Nanobody variants against a DUF2750 protein from Photobacterium

A tryptophan in a loop marked this site on the target, a DUF2750 domain-containing protein from Photobacterium. Around it lay hydrophobic side chains, many acidic residues and an arginine. All structures and binding effects described here were computed by a model, and experiments might show something different.

Target sequence: MTKLTADIQANKALFVTETQATNVVWSLRNEEGDWLSVASSEFEDSEVMPFWSNEADAKVQCADEWSEFQPSELPLDIFLEDWMITLVEDGVLVGLNWNESLEGAELEPSDVAKLYL

Starting nanobody: EVQLLESGGGLVQPGGSLRLSCAASGFINSLYRLSWVRQAPGKGPEWVSGIELYDGGTYYARSVEGRFTISRDNSKNTLYLQMNSLRAEDTAVYYCAKSLNLFALSRPRRFDHRGQGTLVTVSS

Predicted starting complex, target first:
């Protein structure tokens, strides 16, 4: 059962709260070591890499066409300092705590760190 | 842009060994995968092995598993491929490649950058 709702702003706030408590972030990774990215629903020709603030909420997504993926964690400091920089350089957006209907915030990676100020 | 320079290729007999090196000109972010890719004459590129920078996980194509070992010296920004029990079918130009480690369900996987390559010839 997911904590995520239709309230996208609450889900985004939860991402910050939970990751600050645990110091880890979750995304989806297949057996070959590749991390999931998908087409942006808000911006044509953009990719989004989705992240979740806990394993259970990420696991919910591992069904149907995403069934080859499993939740995988990374440290919060690596997420904010290394991965955000790389995603800026490659023009990849960040999805935070998308709910079961794949609704959620899509942010520029440079704006993600601002949530933690 | 990080530049990649392969070296260590040469002529070797079947059953022999070679160690390839790939020098990177700067630090590579942990979301990237570093890989060895080879291209035999008249054929398309074939992924050989990769190493994940964020956790050090190593991966191998079935054709080389047990014979090749990928490794990285973080202090020197250098990727290695130790090739043992070489066979004639291992003859190829070997490239060191950097790619963003993302699997896009809506778009093809990207290889972002590779070096000029180093030739390995396995022949009697």
């Amino acid at each position: 059962m997911t904590k995520l709702t239709a309230d996208i702003q609450a889900n985004k706030a939860l991402f910050v709260t939970e990751t600050q408590a645990t110091n880890v972030v979750w995304s989806l990774r297949n057996e070959e070591g590749d991390w999931l990215s998908v087409a942006s629903s808000e911006f044509e020709d953009s990719e989004v890499m989705p992240f979740w603030s806990n394993e259970a909420d990420a696991k919910v997504q591992c069904a149907d066409e995403w069934s080859e993926f499993q939740p995988s964690e990374l440290p919060l400091d690596i997420f904010l300092e290394d991965w955000m920089i790389t995603l800026v350089e490659d023009g990849v957006l960040v999805g935070l705590n998308w709910n079961e209907s794949l609704e959620g915030a899509e942010l520029e990676p440079s704006d993600v760190a601002k949530l933690y100020l | 842009e990080v530049q990649l320079l392969e070296s260590g290729g040469g002529l070797v007999q079947p059953g022999g060994s070679l160690r390839l090196s790939c020098a990177a000109s700067g630090f590579i972010n942990s979301l990237y995968r570093l890989s060895w890719v080879r291209q035999a004459p008249g054929k398309g590129p074939e992924w050989v092995s990769g190493i994940e920078l964020y956790d050090g996980g190593t991966y191998y194509a079935r054709s080389v598993e047990g014979r090749f070992t990928i490794s990285r010296d973080n202090s020197k920004n250098t990727l290695y491929l130790q090739m043992n029990s070489l066979r004639a079918e291992d003859t190829a130009v070997y490239y060191c490649a950097k790619s963003l480690n993302l699997f896009a369900l809506s778009r093809p996987r990207r290889f972002d950058h590779r070096g000029q390559g180093t030739l390995v010839t396995v022949s009697s």

Residues were numbered sequentially along each chain, without an antibody numbering scheme. The tryptophan, target Trp35, initially met the binder's CDR2 and CDR3 loops, while CDR1 lay against the helical target residues Asp82, Trp83 and Thr86. Each mutant was compared with the template, the best design up to that point.

Lysine in place of Tyr59 in CDR2 gave a predicted gain and was carried forward. The tyrosine had rested against target Glu32, whereas the lysine only grazed target Glu31 and Glu32. A positive charge may have suited this acidic loop even without a salt bridge, although contacts also shifted elsewhere, with binder Leu31 reaching target Trp35.

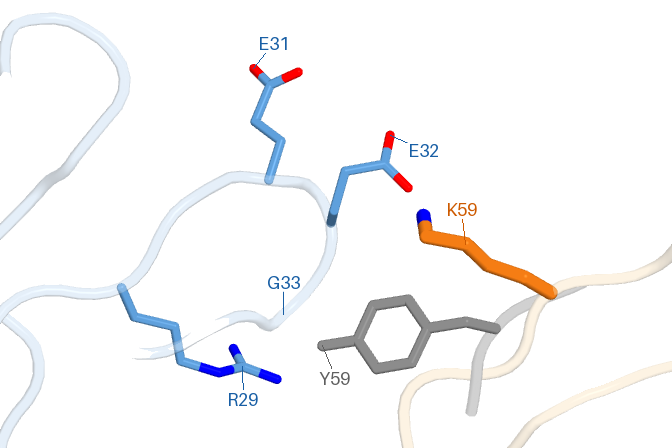
Lysine (orange) in place of binder Tyr59 (gray), with target Arg29, Glu31, Glu32 and Gly33 in blue. The close-ups each come from a single predicted structure, whose polar contacts are dashed; a bond that most other predictions lack is treated as absent in the text.

The mutant with lysine in place of Phe103 in CDR3 ranked worse. The phenylalanine had packed against target Asp34 and Phe69 while its backbone hydrogen-bonded to those of target Trp35 and Ser37. Lysine preserved these contacts and added a salt bridge to target Glu68. Presumably the ion pair could not make up for exchanging a broad hydrophobic ring for a flexible, charged chain.

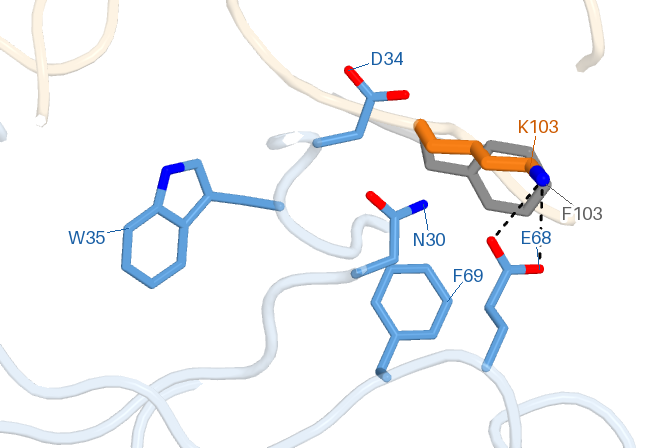
Lysine in place of binder Phe103, with target Asp34, Trp35, Glu68 and Phe69.

Serine in place of Ala104, also in CDR3, left the ranking about the same, and the template was kept. Alanine had made only faint contact with target Ser37 and Glu47, and the new hydroxyl hydrogen-bonded to that glutamate. Polar groups give up bonds to water when they pair, which may explain why the extra bond brought no clear benefit.

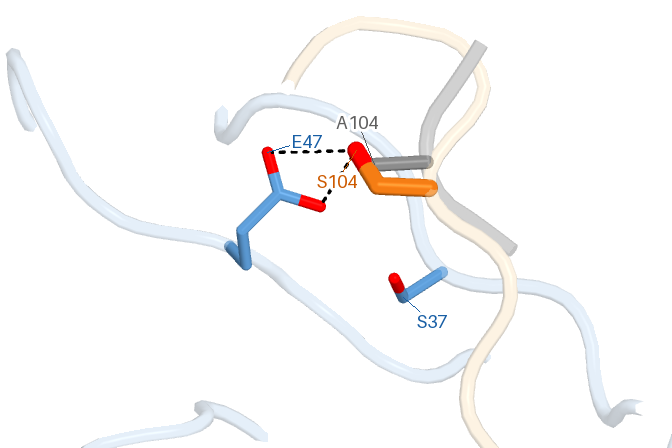
Serine in place of binder Ala104, with target Ser37 and Glu47.

The next mutant combined glycine in place of Leu31 in CDR1, phenylalanine in place of Tyr54 and tyrosine in place of Lys59 in CDR2, and serine in place of Leu102 in CDR3. It ranked better and became the template. Binder Tyr54 had touched target Arg29 and Trp35 and hydrogen-bonded to the backbone of target Glu73. Phenylalanine, lacking the hydroxyl, settled among the hydrophobic target residues Trp35, Leu74, Pro75, Ile78 and Trp83. The restored Tyr59 engaged more closely than the lysine had, hydrogen-bonding to target Arg29 and lying against target Glu32 and Gly33.

The other mutations gave up packing. Binder Leu31 had contacted target Trp35, Trp83, Thr86 and Leu87, and binder Leu102 had contacted target Trp35, Ser37, Met49 and Val92, whereas their small replacements scarcely reached the surface. Better burial of residue 54 was a plausible source of the predicted gain, but no mutation could be credited separately.

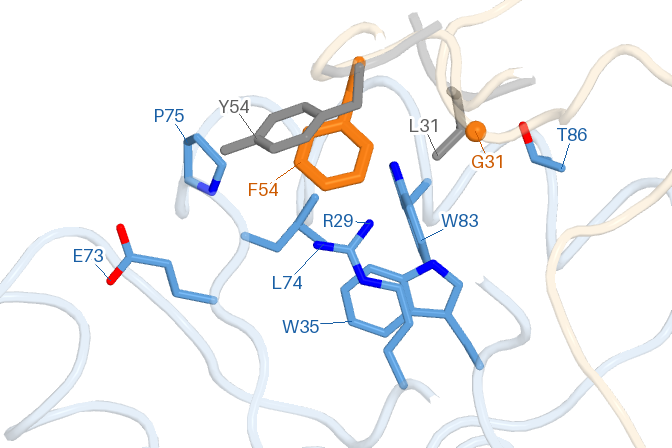
Phenylalanine in place of binder Tyr54 and glycine in place of binder Leu31, with the old binder laid onto the new pose beside target Arg29, Trp35, Leu74, Pro75, Trp83 and Thr86.

A predicted loss followed from aspartate in place of Glu52 in CDR2. Glutamate had both formed a salt bridge with target Arg29 and hydrogen-bonded to target Trp35. Aspartate, a methylene shorter, kept only the salt bridge. Binder Phe54 also lost some packing, and binder Arg33 came close to the like charge of target Arg29. Reach therefore seemed to matter here along with charge.

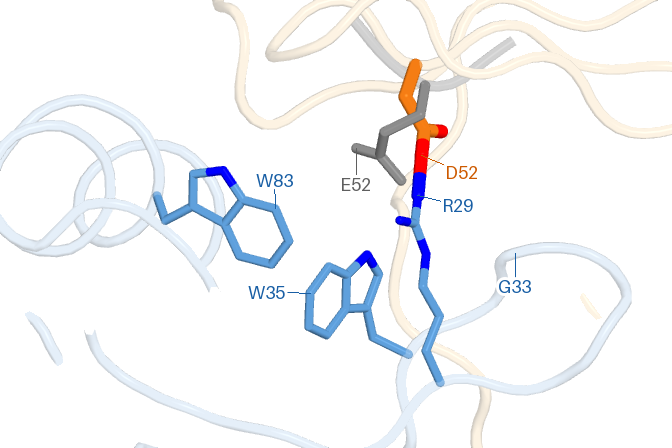
Aspartate in place of binder Glu52, with target Arg29, Gly33, Trp35 and Trp83.

With histidine in place of Tyr59, the nanobody ranked far worse. Histidine reproduced the tyrosine's hydrogen bond to target Arg29 and its packing against target Glu32 and Gly33, so the local contacts did not explain the size of the drop. The effect may have been indirect, since binder Glu52 lost its bond to target Trp35 and binder Phe54 drew away from target Pro75.

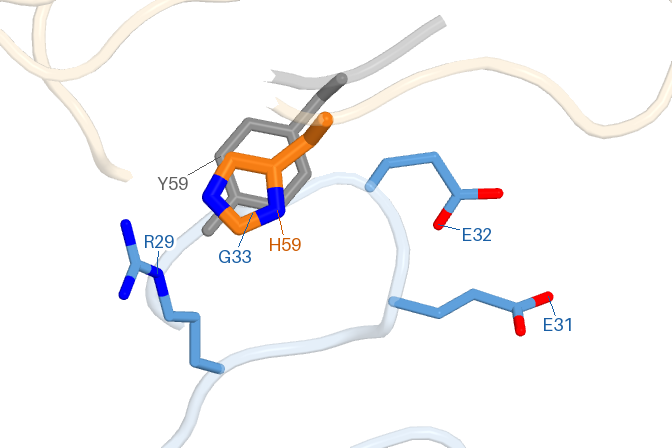
Histidine in place of binder Tyr59, with target Arg29, Glu31, Glu32 and Gly33.

A mutant spanning all three binding loops carried histidine in place of Tyr32, glutamate in place of Asp55, histidine in place of Tyr59 and tyrosine in place of Leu105. The predicted loss was large, and the complex could not be modelled with confidence. In the template, binder Tyr32 had hydrogen-bonded to target Glu89, binder Asp55 had paired with target Arg29, and binder Leu105 had leaned on target Leu36 and Phe69. Histidine at position 59 was already costly alone, so little could be inferred about its companions.

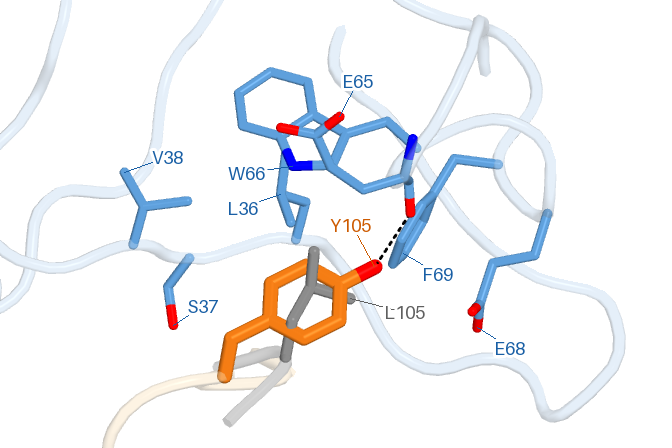
Tyrosine in place of binder Leu105, with target Leu36, Ser37, Trp66 and Phe69.

Asparagine in place of Tyr32, leucine in place of Phe54, glutamate in place of Leu100 and histidine in place of Leu105 together ranked far worse. No reliable binding geometry emerged, leaving only the old contacts as a guide. Binder Leu100 in CDR3 had lain against target Thr86, Leu87, Asp90 and Val92, where a glutamate might have suffered both burial and charge repulsion. Removing the aromatic rings at binder positions 32 and 54 could also have contributed.

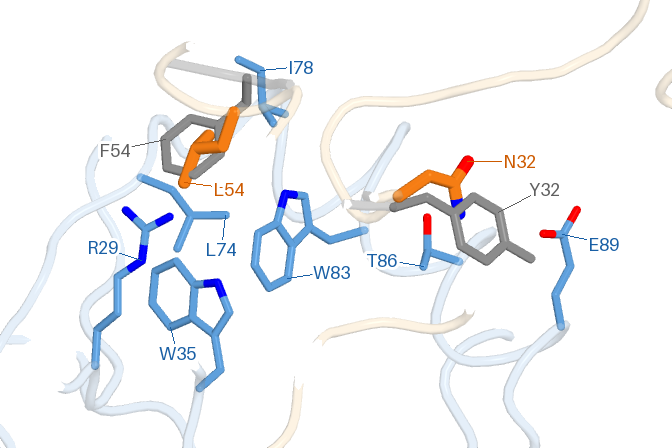
Leucine in place of binder Phe54 and asparagine in place of binder Tyr32, with target Trp35, Leu74, Ile78, Trp83, Thr86 and Glu89.

Serine in place of Asn29 in CDR1 brought a predicted loss. Asparagine had packed against target Asp82 and hydrogen-bonded to its backbone, while serine merely brushed target Asp82 and Thr86. Although still polar, it was probably too short to engage the helix in the same way.

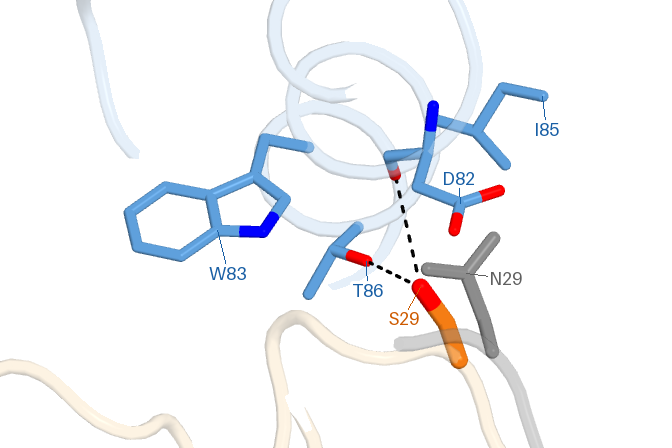
Serine in place of binder Asn29, with target Asp82, Trp83, Ile85 and Thr86.

Leucine in place of Tyr59 ranked far worse than the template. It could not supply the tyrosine's hydrogen bond to target Arg29 and hardly reached target Glu32. Binder Glu52 again lost its bond to target Trp35 and now sat near the like charge of target Asp34. Together with the histidine result, this suggested that tyrosine helped to position CDR2 in this template. The preference was not necessarily general, since lysine had outranked tyrosine in the starting nanobody.

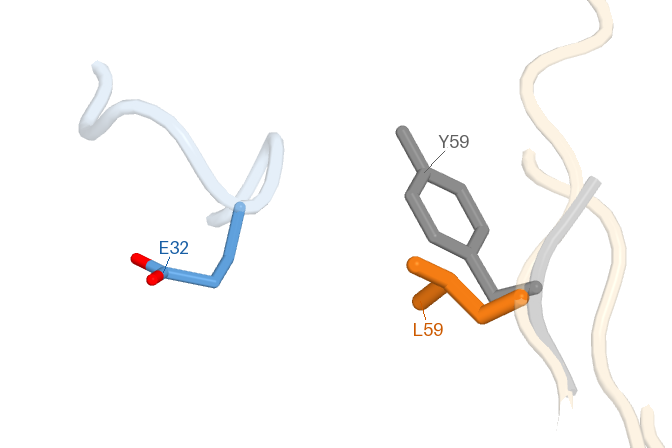
Leucine in place of binder Tyr59, with the old binder laid onto the new pose beside target Glu32.

For tyrosine in place of Arg107 in CDR3, the result was a predicted loss. Arginine had lain along target Glu47 and formed a salt bridge with it, whereas the neutral ring made only glancing contact. Loss of the charge pair on this acidic surface was the simplest explanation.

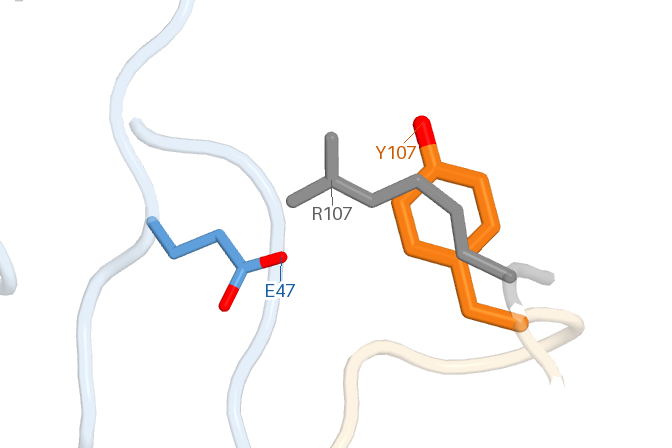
Tyrosine in place of binder Arg107, with target Glu47.

Asparagine in place of Ser102 made no appreciable difference to the ranking and was not retained. Both residues skimmed target Trp35, Ser37 and Met49, suggesting that neither side chain contributed much. A new salt bridge between binder Arg110 and target Asp90 brought no evident net advantage.

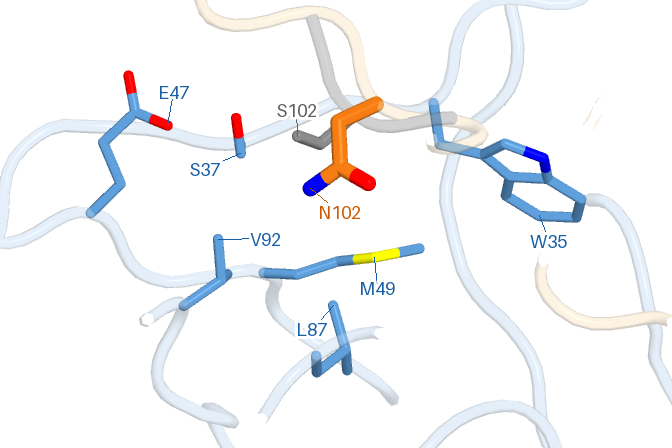
Asparagine in place of binder Ser102, with target Trp35, Ser37, Glu47, Met49 and Val92.

The mutant carrying methionine in place of Phe54 ranked worse. Methionine still met target Trp35 and Trp83 but lost the ring's contacts with target Leu74, Pro75 and Ile78. The bond from binder Glu52 to target Trp35 also disappeared. Hydrophobic character alone was apparently insufficient, and a flat ring seemed to fill this patch better.

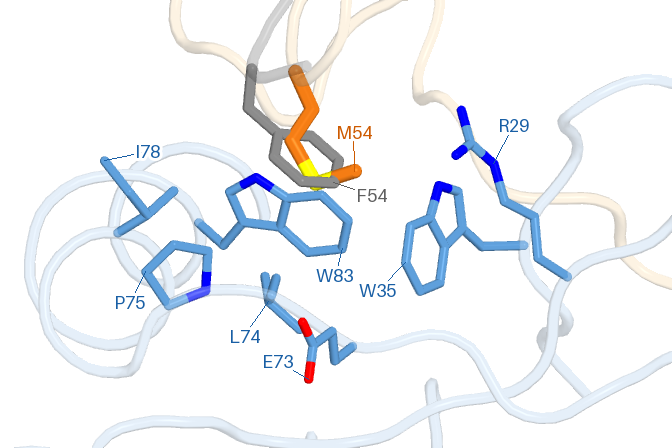
Methionine in place of binder Phe54, with target Trp35, Leu74, Pro75, Ile78 and Trp83.

Proline in place of Asn101 in CDR3 produced a predicted gain, and this mutant became the template. Asparagine had packed against target Trp35 and Trp83 and shared a backbone hydrogen bond with the former. Proline gave up that bond and rested on target Trp83 and Thr86. Nearby, binder Ser102 gained a hydrogen bond to target Asp34, and binder Tyr32 and Leu100 gained packing against target Glu89, although binder Arg33 lost its salt bridge to target Asp34. Because proline restricts the backbone, it may have favored a loop shape that fitted the site better.

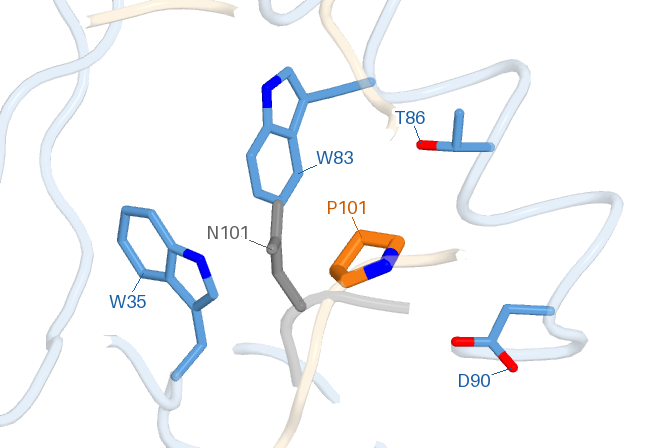
Proline in place of binder Asn101, with target Trp35, Trp83, Thr86 and Asp90.

Threonine in place of Asn29, tyrosine in place of Arg33, valine in place of Tyr59 and alanine in place of Ser102 jointly gave a large predicted loss. The mutant's placement was too uncertain for new contacts to be assigned. In the template, binder Asn29 had touched target Asp82, while binder Arg33, Tyr59 and Ser102 had hydrogen-bonded to target Gly33, Arg29 and Asp34, respectively. Valine and alanine cannot make side-chain hydrogen bonds, which offered a possible reason, but the effects could not be separated.

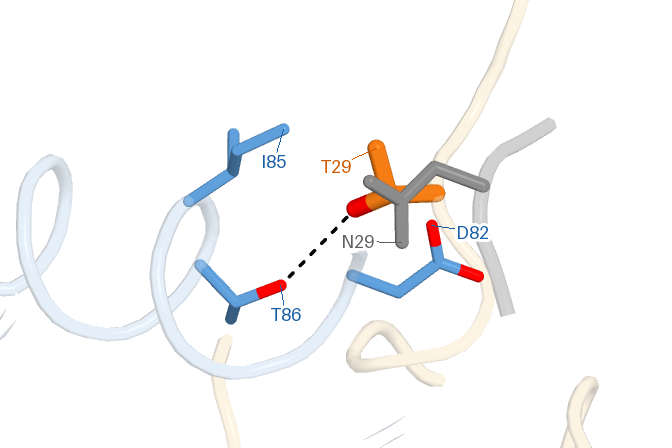
Threonine in place of binder Asn29, with target Asp82, Ile85 and Thr86.

A mutant with leucine in place of Asn29, arginine in place of Tyr32, glycine in place of Asp55 and histidine in place of Leu100 ranked far worse. It too lacked a trustworthy modelled complex. Glycine removed the carboxylate that had paired with target Arg29, and the other mutations altered residues facing target Asp82, Thr86, Glu89 and Asp90. Disturbing both regions at once may have been more than the interface could accommodate.

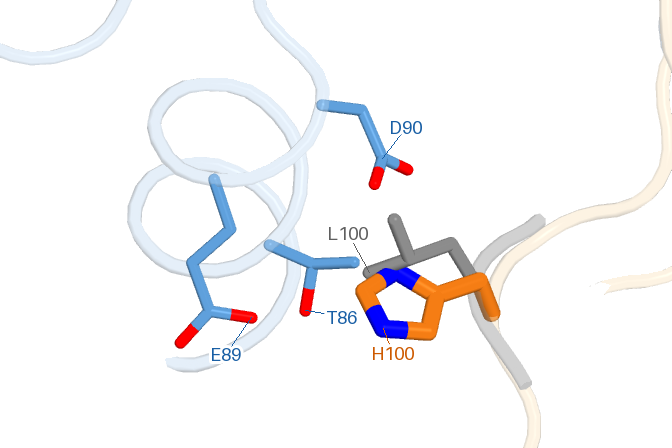
Histidine in place of binder Leu100, with target Thr86, Glu89 and Asp90.

The best design of the series was thus the template containing Pro101. It ranked far better than the starting nanobody and had a confidently predicted interface. It differed from the start by glycine in place of Leu31, phenylalanine in place of Tyr54, proline in place of Asn101 and serine in place of Leu102.

Final nanobody: EVQLLESGGGLVQPGGSLRLSCAASGFINSGYRLSWVRQAPGKGPEWVSGIELFDGGTYYARSVEGRFTISRDNSKNTLYLQMNSLRAEDTAVYYCAKSLPSFALSRPRRFDHRGQGTLVTVSS

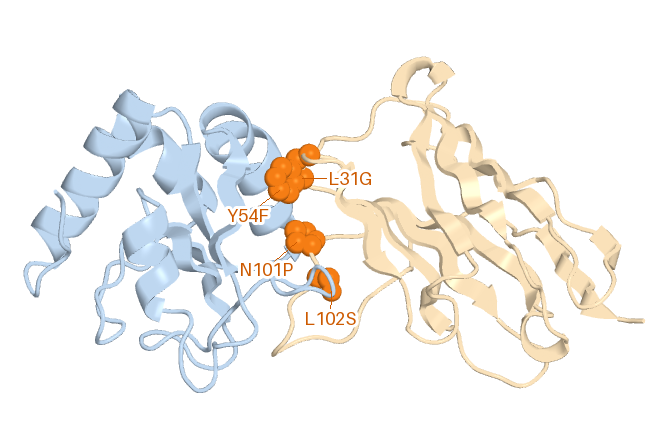
The whole final complex, with the target in pale blue, the binder in pale orange and the side chains that differ from the start as orange spheres.

Overall, the predictions favored aromatic packing around target Trp35, supported by polar groups of the proper reach. In CDR2, this meant phenylalanine at position 54 against target Trp35, Leu74, Ile78 and Trp83. Binder Glu52, Asp55 and Tyr59 gathered around target Arg29, with the glutamate long enough to reach target Trp35 as well. In CDR1, binder Asn29 and Ser30 met target Asp82, and binder Tyr32 met target Thr86 and Glu89.

In CDR3, the predictions favored proline at position 101, phenylalanine at 103 and arginine at 107. Their partners could shift: in the final model, binder Phe103 lay against target Trp35, Leu36, Ser37, Met49 and Val92, and binder Arg107 paired with target Asp90. Binder positions 102 and 104, which had tolerated small polar substitutions in earlier templates, bonded through their backbones to target Trp35. The changes to avoid, by these predictions, were shortening binder Asn29 or Glu52, exchanging Phe54 or Phe103 for a flexible chain, putting histidine or leucine at position 59, and replacing Arg107 with a neutral ring. An added hydrogen bond or salt bridge was not in itself enough for a predicted gain.